A lone tryptophan stands out among the histidines, glutamates and leucines of a helical patch on a bacterial DUF309 domain-containing protein. That patch is the site for the nanobody followed here.

Target: MPEADPRFQQAIELFNSQQWYDAHDVFEELWHETGEPERRSLQGILQVAVAQLHLQRGNRRGATILFGEALGRLRRPGTPDLGLDLDGLCAVIQGRLELLQLDGDPESCTVPVLRNSP

Starting nanobody: EVQLVESGGGVVQPGGSLRLSCAASGFTLSTSYMYWYRQAAGIERELIASILLFDLTDYADSVKGRFTISRDNSENTMYLQMNSLRAEDTGLYYCVKAERYYSGGRLETRETHWGQGTLVTVSS

Here is the predicted structure of the unmutated complex.
Amino acid sequence: MPEADPRFQQAIELFNSQQWYDAHDVFEELWHETGEPERRSLQGILQVAVAQLHLQRGNRRGATILFGEALGRLRRPGTPDLGLDLDGLCAVIQGRLELLQLDGDPESCTVPVLRNSP
Amino acid sequence: EVQLVESGGGVVQPGGSLRLSCAASGFTLSTSYMYWYRQAAGIERELIASILLFDLTDYADSVKGRFTISRDNSENTMYLQMNSLRAEDTGLYYCVKAERYYSGGRLETRETHWGQGTLVTVSS
Repeated sequence: MPEADPRFQQAIELFNSQQWYDAHDVFEELWHETGEPERRSLQGILQVAVAQLHLQRGNRRGATILFGEALGRLRRPGTPDLGLDLDGLCAVIQGRLELLQLDGDPESCTVPVLRNSP
Repeated sequence: EVQLVESGGGVVQPGGSLRLSCAASGFTLSTSYMYWYRQAAGIERELIASILLFDLTDYADSVKGRFTISRDNSENTMYLQMNSLRAEDTGLYYCVKAERYYSGGRLETRETHWGQGTLVTVSS
């Protein structure tokens, strides 16, 4: 179970401090060692971190694609939440995706965070 | 069978540009770790650019800002756009497939397949 690995909490802390590259690296380590269905959840989460990196580097198109893929992946029925509020994460990244699609500023809305499941 | 075929090398003046291509077969490029290496005569091969999962890219300091790695997943082809070329960029350029794996508590990288290379010559 990836949520039982100490690296899982480490990656969440990196993610929530906006250290997107380091967060993605640790989530990718877990992803390599994890089977489905938990693997799907890890990939969706790490794609959010990578989308944020693309935004920081000015790649709006890359960020748009990855936010969309992450939403589709995380919202698929049967996707485990890994003890996280993934619905909350999806709401935030949907808001950023909508701003990107309207040629708006995605940084004007809430930054993605990983919170414990309610 | 994994194959990597580089093309686009040639002779160019300093300040010029070239675009290298790497046609891949036998595997899916979009889910692979891909690198460009170069080797000048008498020098060890140098990792100059990498493209990781989800198009994360890294560059050697010697090429940062001048070279851009990219890929077209529908064509299963990787590219290296080289701008502002200098004489020290002369060398044989290799397209490389790698794997990443967990070993000894760390995520490691192993280059598994190499192309034959395409020659870039930057001279007046």

Every structure and binding effect below is computed rather than measured, so any could be mistaken. Numbering runs sequentially along each chain, with no antibody scheme. The starting nanobody has no reliable modelled position on the target.

## Candidate 1: Y102R

With Y102R in CDR3, the nanobody is predicted to bind more tightly, and this candidate becomes the current lead. The contacts don't explain the gain: the new arginine sits near target R7, where like charges should repel.

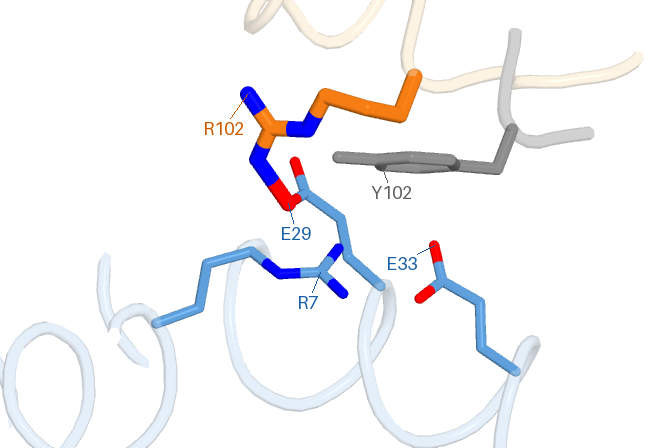
Y102R, with the old side chain in gray, the new one in orange, and target R7, E29 and E33 in blue. Throughout, dashed lines are the polar contacts of just the one model drawn; the text counts only contacts that most of the models share.

## Candidate 2: D55G

D55G, in CDR2, gives a candidate predicted to bind far more weakly, so it is dropped. The aspartate only grazes target H54, yet without it the nanobody has no clear placement. Glycine's flexibility may unsettle this version of the loop.

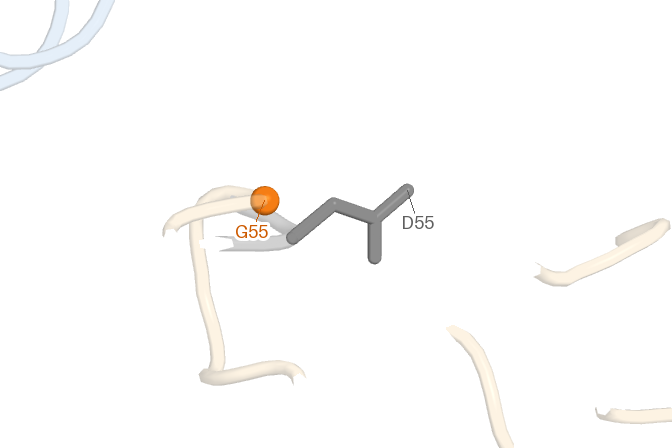
D55G, with no target residue close enough to draw.

## Candidate 3: L53Y, L56W, R100N

Combining L53Y and L56W in CDR2 with R100N in CDR3 makes predicted binding much weaker. In the current lead, binder L53 rests on target W31, L56 lies against target Y21, H24 and L53, and R100 forms a salt bridge with target D25. No dependable complex remains, perhaps through added bulk, lost charge or both.

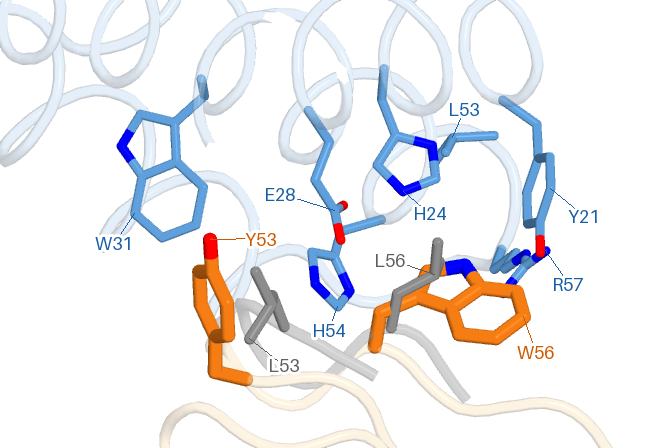
L56W and L53Y overlaid on the earlier pose, near target Y21, H24, W31 and L53.

## Candidate 4: L53P

The L53P candidate is predicted to bind more weakly and is set aside. It gives up the leucine that meets target W31, and its position becomes uncertain. Proline offers less hydrophobic reach and may also distort CDR2.

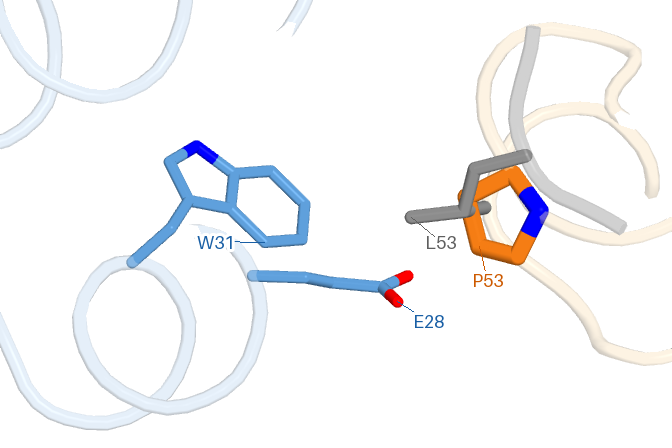
L53P beside target E28 and W31.

## Candidate 5: T57I

T57I in CDR2 weakens predicted binding, so threonine stays. T57 makes a backbone hydrogen bond to target R57, whereas the isoleucine version finds no convincing fit. A hydrophobic side chain may be poorly suited beside that charged residue.

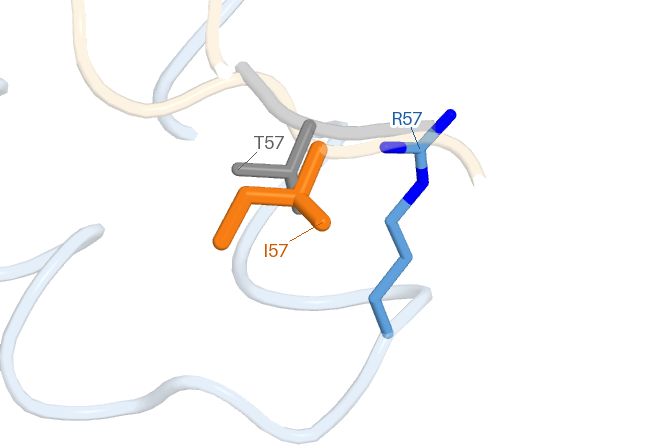
T57I beside target R57.

## Candidate 6: Y33F, L52P, L56F

Carrying Y33F in CDR1 plus L52P and L56F in CDR2, the nanobody is predicted to bind far more weakly. The current lead's Y33 hydrogen-bonds to target E28 and H32, L52 brushes target Y21, and L56 nestles against target Y21, H24 and L53. The missing hydroxyl, the rigid proline or the larger ring could each explain why no clear pose survives.

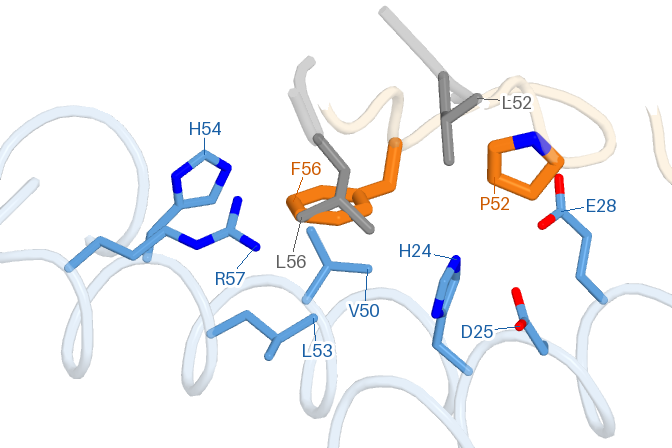
L56F and L52P near target H24, D25, V50 and L53.

## Candidate 7: L52N, R102Y, E108I

L52N in CDR2, with R102Y and E108I in CDR3, yields a candidate predicted to bind far more tightly. All three mutations carry forward. Where leucine only skimmed target Y21, N52 hydrogen-bonds to target H24. The restored Y102 replaces a likely repulsion with a hydrogen bond to target R7, and leans on target E33. Position 108 makes no lasting contact either way.

Binder F54 also shifts, leaving target Q47, H54 and L66 and gaining H24, E28 and W31. This repacking may matter, though no single mutation can take the credit.

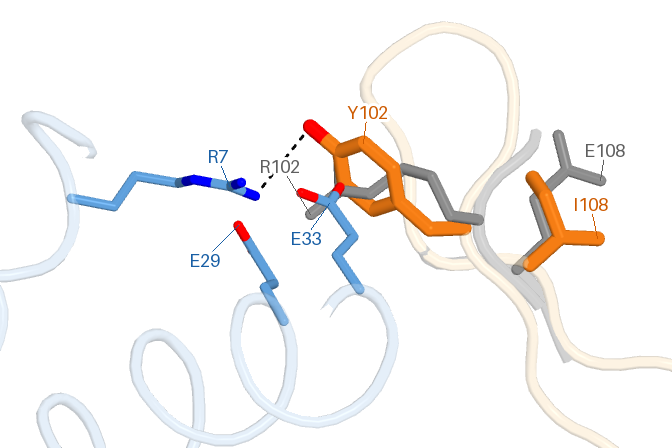
R102Y and E108I, with the old binder overlaid on the new pose, and target R7, E29 and E33.

## Candidate 8: F54Y, L56D, D58S

The CDR2 trio F54Y, L56D and D58S is predicted to weaken binding sharply and is discarded. In the current lead, F54 sits among target H24, E28, W31, Q43 and L46, L56 touches target Y21, H24 and V50, and D58 hydrogen-bonds to target Y21. The candidate has no reliable placement, plausibly because polar groups land where hydrophobic ones were packed.

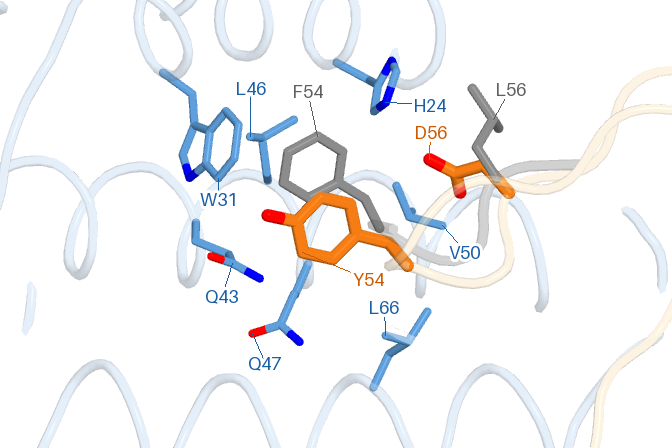
F54Y and L56D overlaid on the earlier pose, near target H24, W31, L46 and V50.

## Candidate 9: L29F, Y33R, E111D

With L29F and Y33R in CDR1 and E111D in CDR3, predicted binding is much weaker and the pose is uncertain. Of the replaced residues, only Y33 steadily touches the target, at E28 and H32. That makes Y33R the likeliest cause, though this combination cannot establish it.

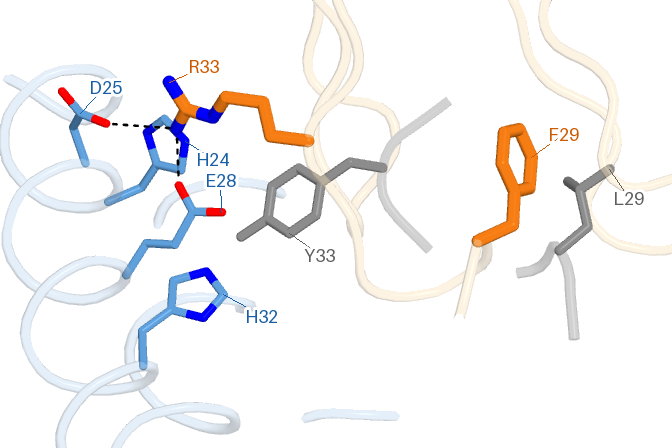
Y33R and L29F, with target H24, D25, E28 and H32.

## Candidate 10: F54V

F54V alone leaves the nanobody predicted to bind far more weakly, with no settled position. Valine is probably too short to span the pocket that phenylalanine occupies between target H24, W31 and L46. F54 stays.

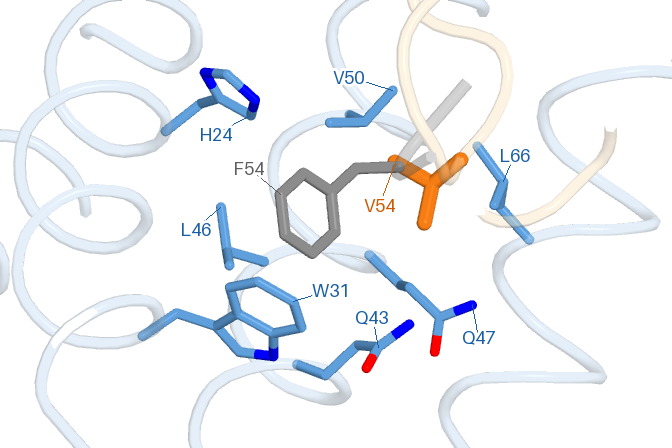
F54V overlaid on the earlier pose, among target H24, W31, Q43 and L46.

## Candidate 11: D55G

D55G, tried again, gives a nanobody predicted to bind far more tightly, and it becomes the current lead. Glycine keeps the backbone hydrogen bond to target H54 and sheds the aspartate's contact with target L66. Removing a charge from beside that leucine plausibly helps. The opposite result in candidate 2 suggests that the effect depends on how CDR2 is seated.

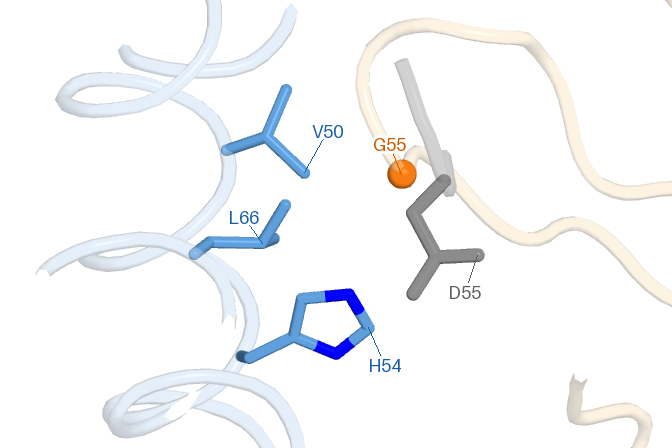
D55G near target V50, H54 and L66.

## Candidate 12: F54Y, L56Y, Y102A

Together, F54Y, L56Y and Y102A weaken predicted binding greatly and are not kept. They alter the nanobody's contacts with the target's W31 pocket, Y21 patch and E33, respectively, and leave no trustworthy pose. The tyrosines may crowd the interface while alanine removes packing, but the effects can't be separated.

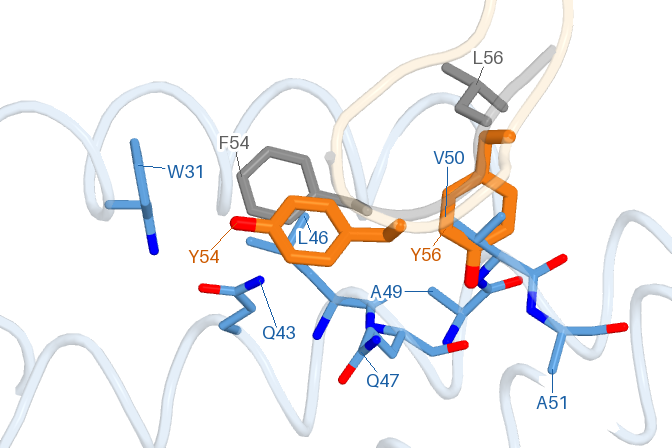
F54Y and L56Y overlaid on the earlier pose, near target W31, Q43, L46 and V50.

## Candidate 13: T57D

The T57D candidate is predicted to bind about as tightly as the current lead, which stays in place. Aspartate retains the backbone hydrogen bond to target R57 and adds a salt bridge to it. The cost of stripping water from both charges may cancel the benefit.

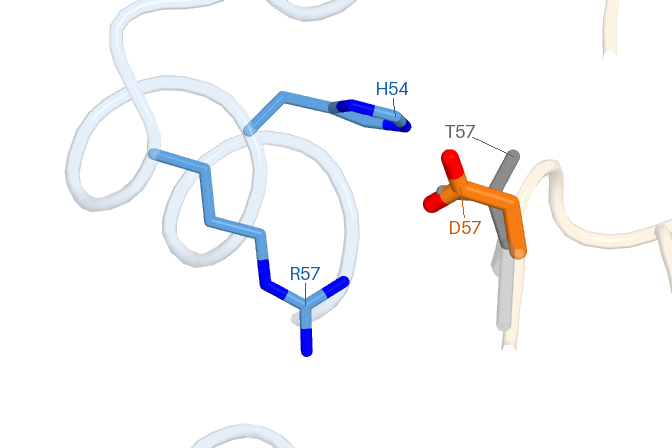
T57D beside target H54 and R57.

## Candidate 14: Y33R

On its own, Y33R is predicted to make binding far weaker, so tyrosine remains. Y33 hydrogen-bonds to and presses against target E28 and H32, whereas arginine hardly reaches E28. Binder L107 loses its contact with that glutamate too. An opposite charge apparently cannot replace the tyrosine's fit.

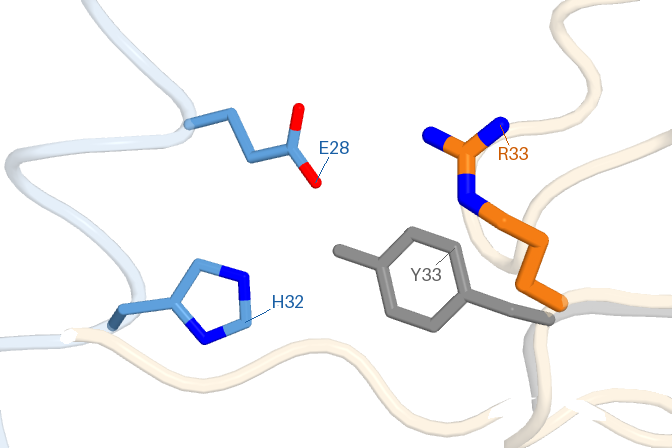
Y33R beside target E28 and H32.

## Candidate 15: L56V

With L56V, the nanobody is predicted to bind much more weakly. Both side chains touch target Y21, H24 and V50, so the contacts alone don't explain the drop. The shorter valine may fill the space less snugly.

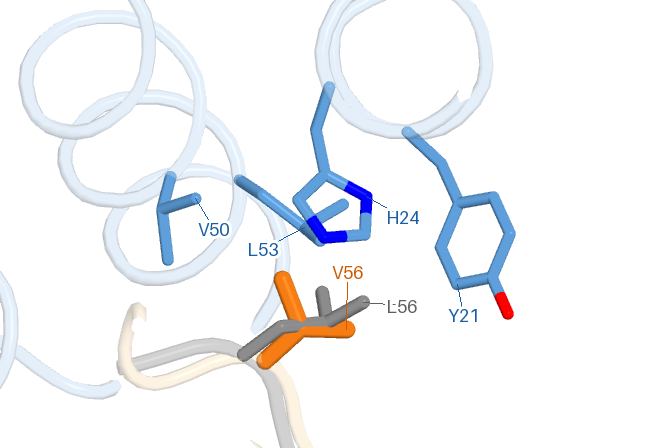
L56V among target Y21, H24, V50 and L53.

## What this target wants

Candidate 11 is the best overall, with a confidently modelled interface and far tighter predicted binding than the start. Its net mutations are L52N, D55G and E108I.

Final nanobody: EVQLVESGGGVVQPGGSLRLSCAASGFTLSTSYMYWYRQAAGIERELIASINLFGLTDYADSVKGRFTISRDNSENTMYLQMNSLRAEDTGLYYCVKAERYYSGGRLITRETHWGQGTLVTVSS

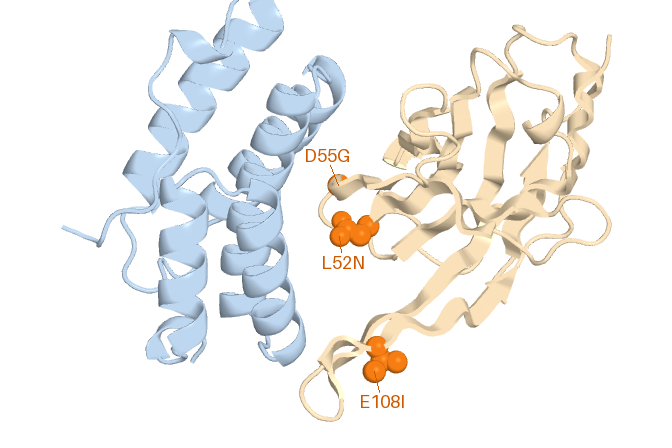
The final complex, with the target in pale blue, the nanobody in pale orange, and side chains that differ from the start as orange spheres.

The predictions favor an interface centered on three hydrophobic CDR2 residues: leucine at 53 against target W31, phenylalanine at 54 in the neighboring pocket, and leucine at 56 against target Y21, H24 and V50. In this arrangement they prefer glycine to aspartate at 55, and accept threonine or aspartate at 57.

Polar contacts surround that core, notably binder Y33 with target E28 and H32. The favored model also pairs binder N52 with target H24, D58 with target Y21, R100 with target E28 and framework N73 with target E69, though none of these four is tested alone. Binder Y102 and L107 add packing from CDR3.

The predictions argue against valine at binder positions 54 or 56, proline at 53, isoleucine at 57 and arginine at 33. Aromatic or acidic residues at 56 and tyrosine at 54 also look risky, although that evidence comes only from combined mutations.